# Minibinder design against an Escherichia coli Ig-like domain-containing protein

The target is an Ig-like domain-containing protein from Escherichia coli, and the sequence used may cover only part of it. The binding site consists mostly of loops, with a few strand residues.

Target sequence: DVRTAQIADLVVIKDGAVADGAMANMLRARVTDANGNTLGGQTVSVSADNSAMVTPTVTTQPDGTVEISVTSQTAGISTVTATINNSSLSRNVTFVADVRTAQIVDLVVIKDDSVADGAMANMLRARVTDAFGNTLAGQTVSVTAGNGATVT

Starting minibinder, 94 residues: GNTITSVIARLSDDGDVLAVFIVEENDDGDKYKYNYRFEKDGDDYTLFSQRYDVANGSVEVSDPVIVSEEEAFEIARELIDNASADGDYVYLDL

The two are predicted to dock like this:
């Protein structure tokens, strides 16, 4: 009975996609009526937060399931919500910064009271992002005179 | 007026997805993110597009549009060219 259609299940089947707008996280929704009968051909509305992109409507297969593809250029957690009628379920997926495009965007001095020996000058922190501006974990580097910093 | 601060385009490794991402900022520093994703489906592409208002956490989603390959690349080129004329940061991985 399609009038009682509900989101019976929503599961994450792929997680940890790169936040490059192209690689997808995946979920699968299952739609049943109030009696638990699976419902094919049902239109499910999908949304996501944190700037992630989803196909806004998807249609269940004859077995009552449908896969949901999610992409994002913003690293972090996105909450994906599937809705039919007044029934909704939500799940979190995670997008990770793209280390393949890592770049140093800033170097800042973070310590200047070092003891005067040849091994300890100033401490620098590299601010590193991917091409999309997502922060990669902060790097602490030591620079000896004339040498450049390296991303670790 | 609003200013484009970033334009990023990426073609997936298998060539099936072209993503165009544009960040716009108003005079108050509010950010709007435009996501355009062209997904190949046979000889055609389906264009998915949306606009995020970052400050309010709201999204405006446009209906998908089926376009030819030629149309998809022309739309993407126009988006990139128009945004790059104003943008401070442009990254293209095509």
């Amino acid at each position: 009975d399609v009038r009682t259609a509900q989101i019976a299940d929503l599961v994450v089947i792929k997680d940890g996609a790169v936040a490059d707008g192209a690689m997808a996280n995946m979920l699968r929704a299952r739609v049943t009526d109030a009696n638990g009968n699976t419902l094919g051909g049902q239109t499910v509305s999908v949304s996501a937060d944190n700037s992630a992109m989803v196909t806004p409507t998807v249609t269940t297969q004859p077995d009552g399931t449908v896969e949901i593809s999610v992409t994002s250029q913003t690293a972090g957690i996105s909450t994906v919500t599937a809705t039919i009628n007044n029934s909704s379920l939500s799940r979190n997926v995670t997008f990770v910064a793209d280390v393949r495009t890592a770049q140093i965007v800033d170097l800042v001095v973070i310590k200047d009271d070092s003891v005067a020996d040849g091994a300890m000058a100033n401490m620098l922190r590299a601010r590193v992002t991917d091409a999309f501006g997502n922060t990669l974990a902060g790097q602490t580097v030591s620079v000896t005179a004339g040498n450049g910093a390296t991303v670790t | 007026g609003n200013t484009i601060t970033s334009v990023i385009a990426r073609l997936s490794d298998d060539g099936d997805v072209l993503a165009v991402f544009i960040v716009e900022e108003n005079d108050d520093g509010d950010k709007y993110k435009y996501n355009y994703r062209f997904e190949k489906d046979g000889d055609d592409y389906t264009l998915f597009s949306q606009r995020y208002d970052v400050a309010n956490g709201s999204v405006e989603v446009s209906d998908p549009v089926i376009v030819s390959e030629e149309e998809a690349f022309e739309i993407a080129r126009e988006l990139i060219d128009n945004a790059s004329a104003d943008g401070d940061y442009v990254y293209l991985d095509l």

All structures and outcomes here come from computational prediction, not measurement. The binder faces the target with its strands. Each trial mutates the working design, meaning the best so far, and is compared with it.

## 1. Q50E

Q50E is expected to hurt. Binder Gln50, in strand 4, hydrogen bonds to the backbone of target Ala52 and lies against target Met53, whereas the glutamate variant has no reliable docking position. Glutamate is similar in shape but trades a hydrogen bond donor for a negative charge, probably a poor match beside methionine. Gln50 stays.

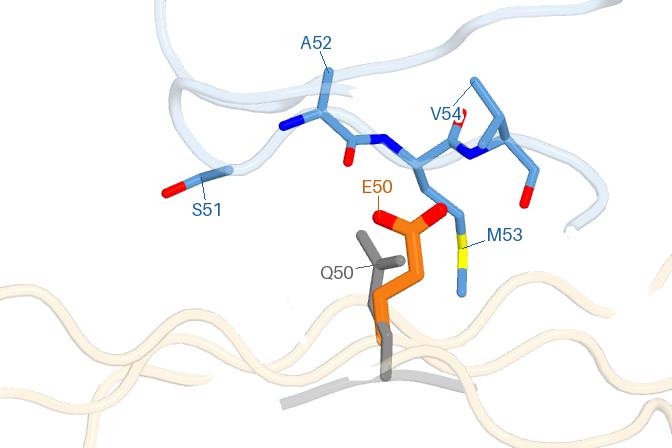
Q50E overlaid on the earlier pose near target Ala52 and Met53, with the old side chain gray, the new one orange and target residues blue. In every panel, a dashed line is a polar contact in that particular model; some don't hold up in repeat predictions, and the text doesn't count them.

## 2. L11R + F21I + F48M

Predicted binding is much stronger with L11R + F21I + F48M. In strand 2, Ile21 keeps phenylalanine's contact with target Gln73 and adds target Phe132. In strand 4, Met48 stays on target Met53 and exchanges Thr55 for Pro56. Arg11 only grazes target Ala22, while binder Ser6 gains a hydrogen bond to the backbone of target Ala131.

Replacing two rigid rings with aliphatic side chains may let the sheet fit more closely, though no single mutation can be credited. All three enter the working design.

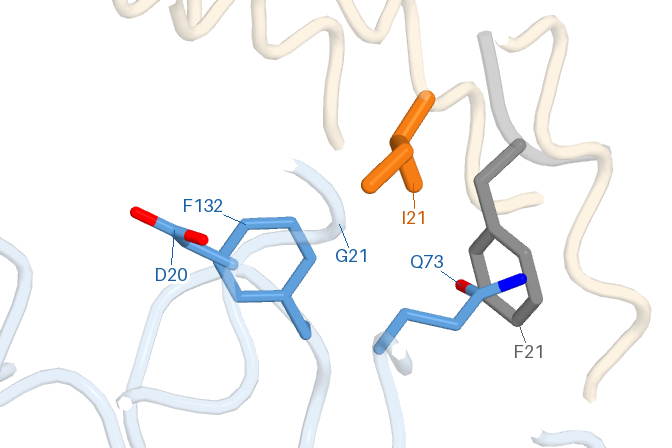
F21I beside target Gly21, Gln73 and Phe132.

## 3. R37L + V61Q + Y91D

R37L + V61Q + Y91D has a strongly negative predicted effect, and the complex can no longer be modelled with confidence. Binder Arg37, in strand 3, covers target Met53 and hydrogen bonds to its backbone and to target Thr71. Leucine cannot supply those bonds. Tyr91's packing on target Thr101 and Ala131 is also removed, as is Val61's faint contact with Met53, so the cause is ambiguous. The set is dropped.

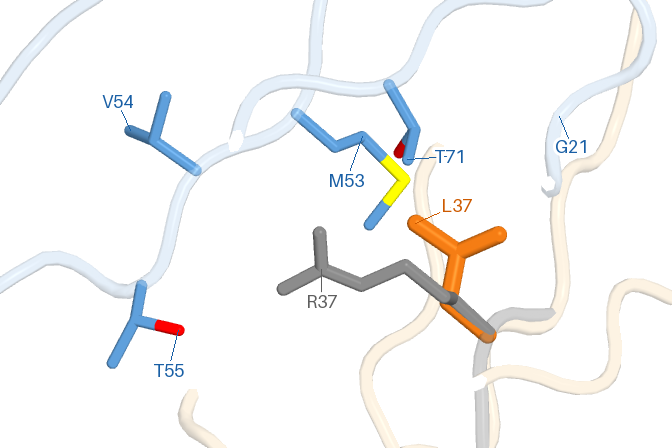
R37L overlaid on the earlier pose, near target Met53 and Thr71.

## 4. Y91D

Predicted affinity increases with Y91D alone. The strand 7 tyrosine lies against target Thr101 and Ala131, while aspartate just brushes Thr101. Binder Tyr89 now packs on Ala131, and binder Asp93 loses a salt bridge to target Arg100. These contacts do not clearly explain the gain, but the ring is evidently dispensable. Asp91 is kept.

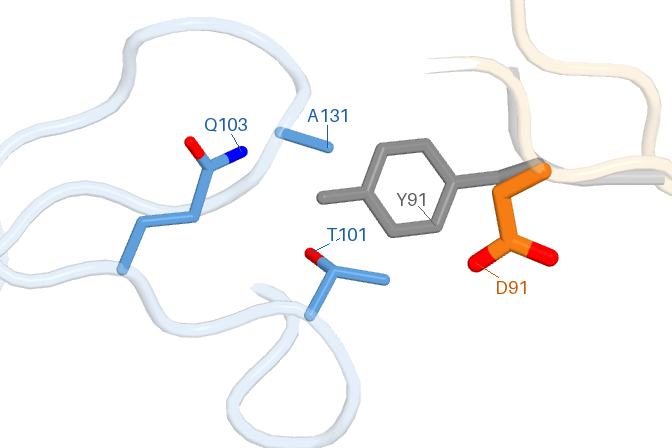
Y91D with target Thr101, Gln103 and Ala131.

## 5. I8V + R37G

I8V + R37G is far inferior by the score and yields no dependable pose. Valine shortens the strand 1 side chain resting on target Ala131 and Phe132. Glycine removes Arg37's packing on target Met53 and its bond to Thr71, and may also loosen the strand. Arg37 is a shared suspect with trial 3, although neither trial isolates it. Both mutations are discarded.

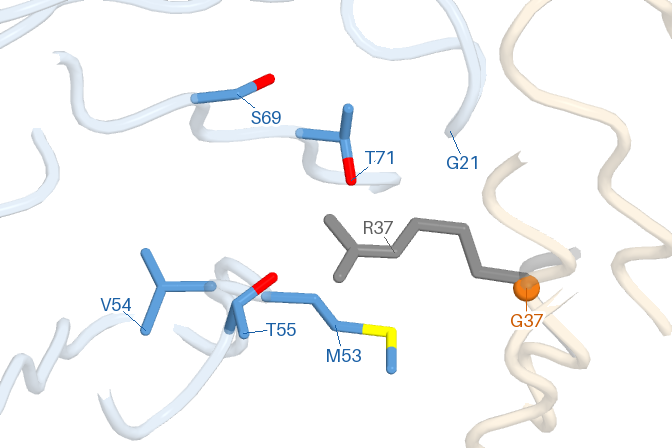
R37G overlaid on the earlier pose, with target Gly21, Met53 and Thr71.

## 6. N35R

With N35R, predicted binding is much weaker. Binder Asn35 sits in strand 3 against target Met53, and the arginine variant finds no convincing placement. A long, charged side chain may be hard to accommodate where a compact, neutral one fits. Asn35 remains.

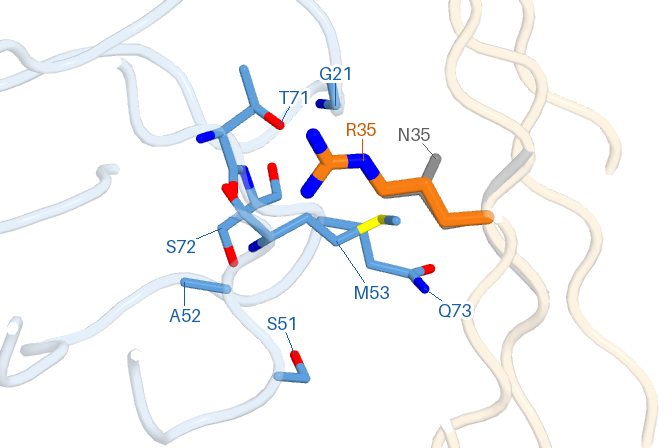
N35R overlaid on the earlier pose among target Ser51, Met53 and Gln73.

## 7. I21S + M48S + Y89S

Predicted affinity decreases sharply with I21S + M48S + Y89S, and the binding pose becomes uncertain. Binder Ile21 covers target Gln73 and Phe132, Met48 covers target Met53 and Pro56, and Tyr89 covers target Ala131. Small, polar serines probably bury too little of these surfaces, though their separate costs are unknown. None is kept.

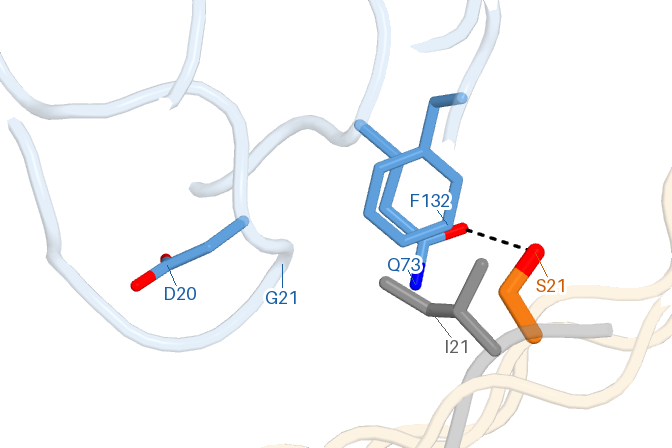
I21S near target Gln73 and Phe132.

## 8. K33N + N35H

K33N + N35H is expected to hurt considerably. Like lysine, binder Asn33 touches target Gln73 and bonds to the backbone of target Phe132, and it adds a bond to Gln73. His35 keeps target Met53 and reaches Gly21. Elsewhere, Ser6 loses its bond to target Ala131 and Ile21 leaves Gln73. The contacts explain little, but the result fits limited room at position 35. The pair is rejected.

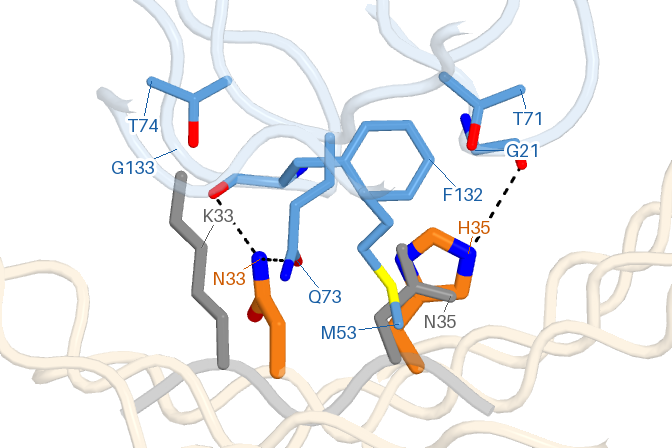
K33N + N35H with target Gly21, Met53, Gln73 and Phe132.

## 9. M48L

The predicted effect of M48L is negative. Binder Met48 spans target Met53 and Pro56, whereas leucine touches only Met53. Both are hydrophobic, so the difference probably lies in shape, with unbranched methionine reaching farther along the target loop. Met48 stays.

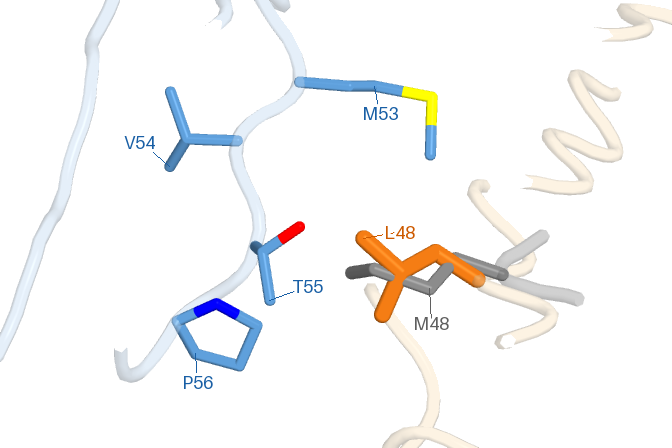
M48L beside target Met53, Thr55 and Pro56.

## 10. V17R + V61Q

V17R + V61Q is superior by the score. In strand 2, Val17 only packs on target Ala22. Arginine keeps that contact, bonds to the Ala22 backbone and extends to target Thr71. In strand 5, Gln61 rests on target Met53, which valine hardly reaches. Longer side chains seem useful here, even though binder Met48 loses target Pro56.

Both mutations join the working design. Since V61Q and Y91D now each appear in an improved design, R37L is the likeliest cause of the loss in trial 3.

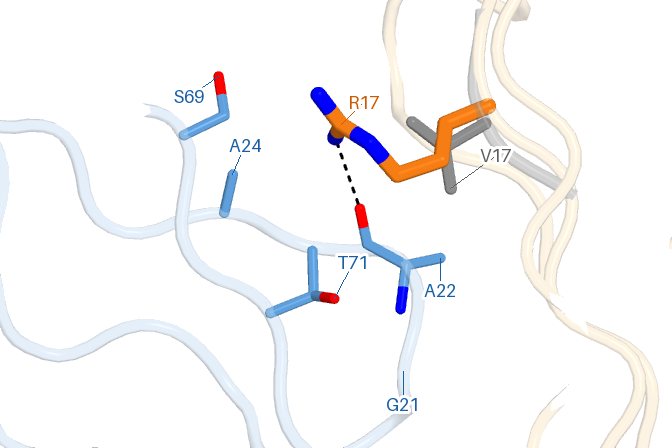
V17R with target Ala22, Ser69 and Thr71.

## 11. N35R

On the updated working design, N35R makes predicted binding much weaker. Binder Asn35 lies against target Met53 and Gln73. Arginine keeps Gln73 and hydrogen bonds to it and to target Ser51, but leaves Met53. Binder Met48 also loses Met53, and Arg10 loses its salt bridge to target Asp98. The new bonds apparently cannot offset the disturbed fit, and Asn35 is retained.

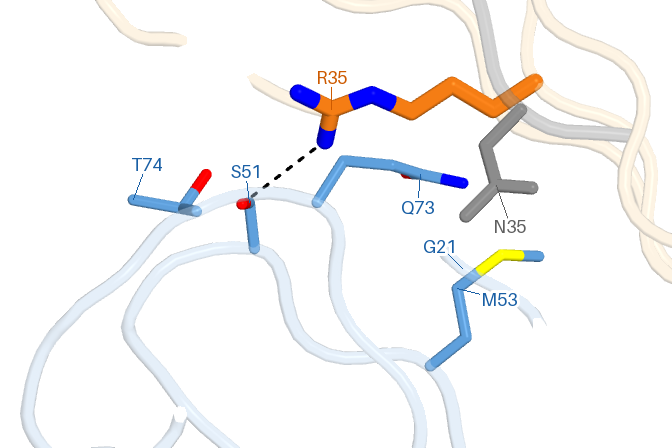
N35R among target Ser51, Met53 and Gln73.

## 12. A19F

Predicted affinity falls steeply with A19F. Binder Ala19, in strand 2, nestles against target Gly21 and Ala22, while phenylalanine touches Ala22 and Thr71. Binder Arg17 loses its backbone bond to Ala22, and Arg10 loses target Asp20 and Asp98. The ring probably wedges the sheet away from a loop that needs a close approach. Ala19 stays.

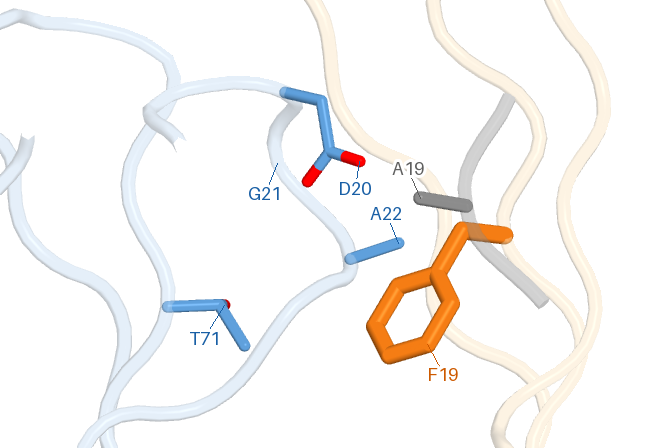
A19F beside target Asp20, Gly21, Ala22 and Thr71.

## 13. R11E + I21P + N82D

The predicted effect of R11E + I21P + N82D is strongly negative. Binder Pro21 still touches target Gln73 and Phe132, but Ala19 loses target Gly21 and Arg17 loses Thr71. Glu11 gives up a marginal contact with target Ala22, and position 82, in the helix, has no lasting target contact either way. Proline lacks a backbone NH and may distort strand 2, although added negative charge could also contribute. All three are dropped.

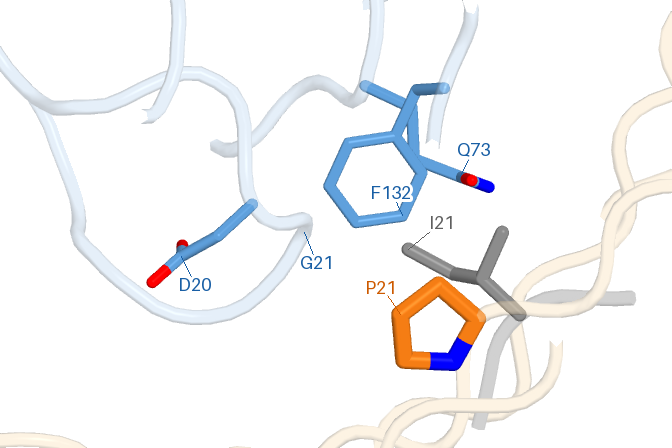
I21P near target Gly21, Gln73 and Phe132.

## 14. I8F + K33H + Y52F

I8F + K33H + Y52F is inferior by the score. Binder Phe8 keeps isoleucine's contacts with target Ala131 and Phe132, and Phe52 retains target Ser51 while adding Gln73. His33 bonds to Gln73 but lacks lysine's bond to the Phe132 backbone. Binder Asn35 also leaves target Met53, and Arg10 loses Asp98. The new rings may shift the sheet, but their effects cannot be separated. The working design is unchanged.

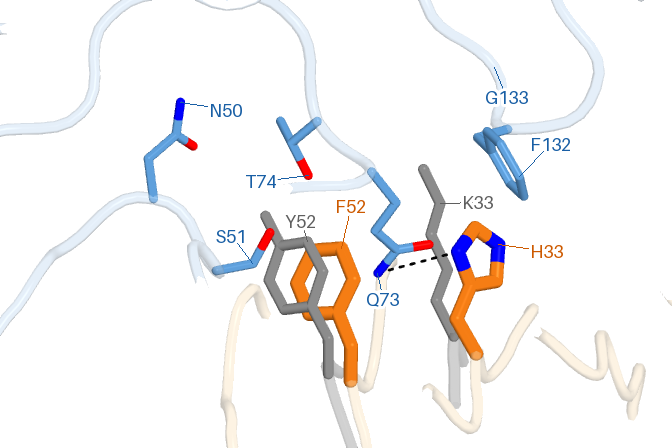
K33H + Y52F with target Ser51, Gln73 and Phe132.

## 15. R17A

Predicted binding weakens with R17A. Alanine has no persistent target contact, so the packing on target Ala22 and Thr71 and the Ala22 backbone bond all disappear. Binder Arg37 also loses its bond to Thr71. This single mutation supports a real role for Arg17's reach and hydrogen bonding, and arginine is kept.

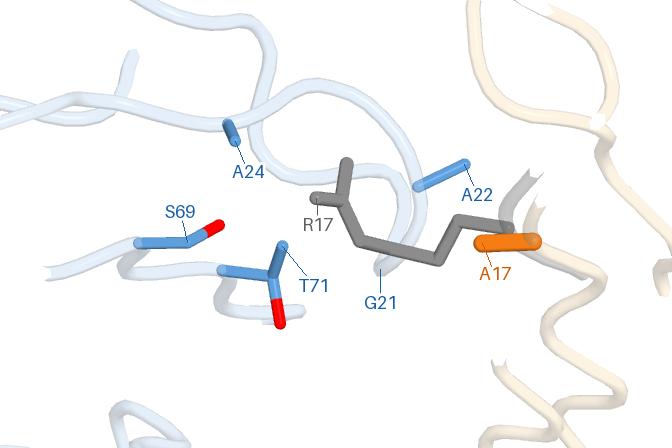
R17A near target Ala22, Ser69 and Thr71.

## 16. K33I

K33I leaves predicted affinity essentially unchanged. Isoleucine keeps target Gln73 and replaces lysine's bond to the Phe132 backbone with packing on that residue, suggesting that position 33 needs no charge. Binder Ser6 loses its bond to target Ala131, so that loss alone is unlikely to explain earlier setbacks. Lys33 remains.

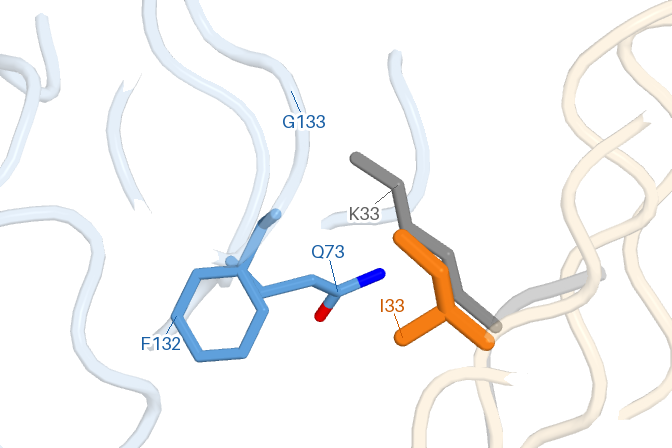
K33I beside target Gln73, Phe132 and Gly133.

## 17. N35R + S84A

N35R + S84A is expected to hurt badly. Binder Arg35 again bonds to target Ser51 and abandons Met53, while Lys33 loses target Gln73 and Tyr52 loses Ser51. Position 84, in the helix, makes no stable target contact as serine or alanine. Given trials 6 and 11, arginine probably accounts for the decline. Neither mutation is adopted.

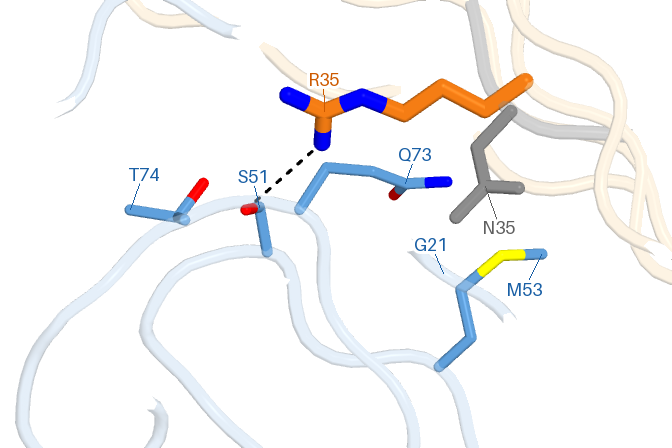
N35R with target Ser51, Met53 and Gln73.

## 18. Y34G + Y52A

Predicted affinity decreases with Y34G + Y52A. Binder Tyr52, in strand 4, rests on target Ser51, while alanine only skims Ser51 and Gln73. Position 34 has no regular target contact before or after, but glycine could destabilize strand 3. Either lost packing or a looser fold may be responsible. Both tyrosines stay.

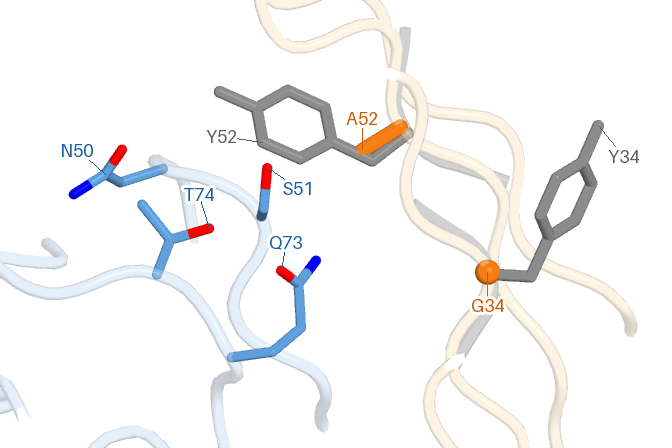
Y34G + Y52A with target Asn50, Ser51 and Gln73.

## Final design and target preferences

The best design comes from trial 10 and carries L11R + V17R + F21I + F48M + V61Q + Y91D. Its predicted binding is much stronger than the starting design's, and its interface is modelled with confidence.

Final sequence: GNTITSVIARRSDDGDRLAVIIVEENDDGDKYKYNYRFEKDGDDYTLMSQRYDVANGSVEQSDPVIVSEEEAFEIARELIDNASADGDYVDLDL

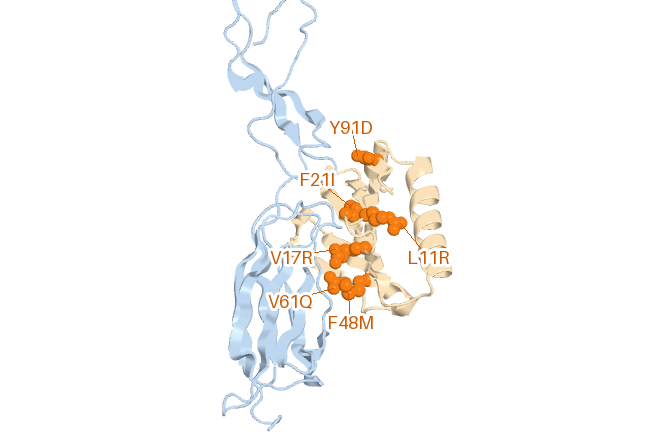
The final complex, with the target pale blue, the binder pale orange and side chains that differ from the start as orange spheres.

The predictions favor a sheet that surrounds target Met53 with binder Asn35, Arg37, Met48, Gln50 and Gln61. They prefer a compact side chain at 35, flexible methionine over leucine at 48, and neutral glutamine over glutamate at 50. Arg37 appears valuable for combining packing with hydrogen bonds, though it is never mutated alone.

At the target's Asp20 to Ala22 loop, the models favor a small residue at binder position 19 and a long hydrogen bond donor at 17, with Arg10 bridging to target Asp98. Binder Ile8, Ile21 and Tyr89 provide hydrophobic cover for target Ala131 and Phe132, and Tyr52 covers target Ser51. Position 33 accepts lysine or isoleucine, and aspartate is preferred to tyrosine at 91.

The predictions argue most clearly against phenylalanine at 19 and arginine at 35. Combinations that remove Arg37, strip hydrophobic side chains or put proline or glycine into strands also fare poorly, and extra hydrogen bonds are not expected to rescue a disturbed fit.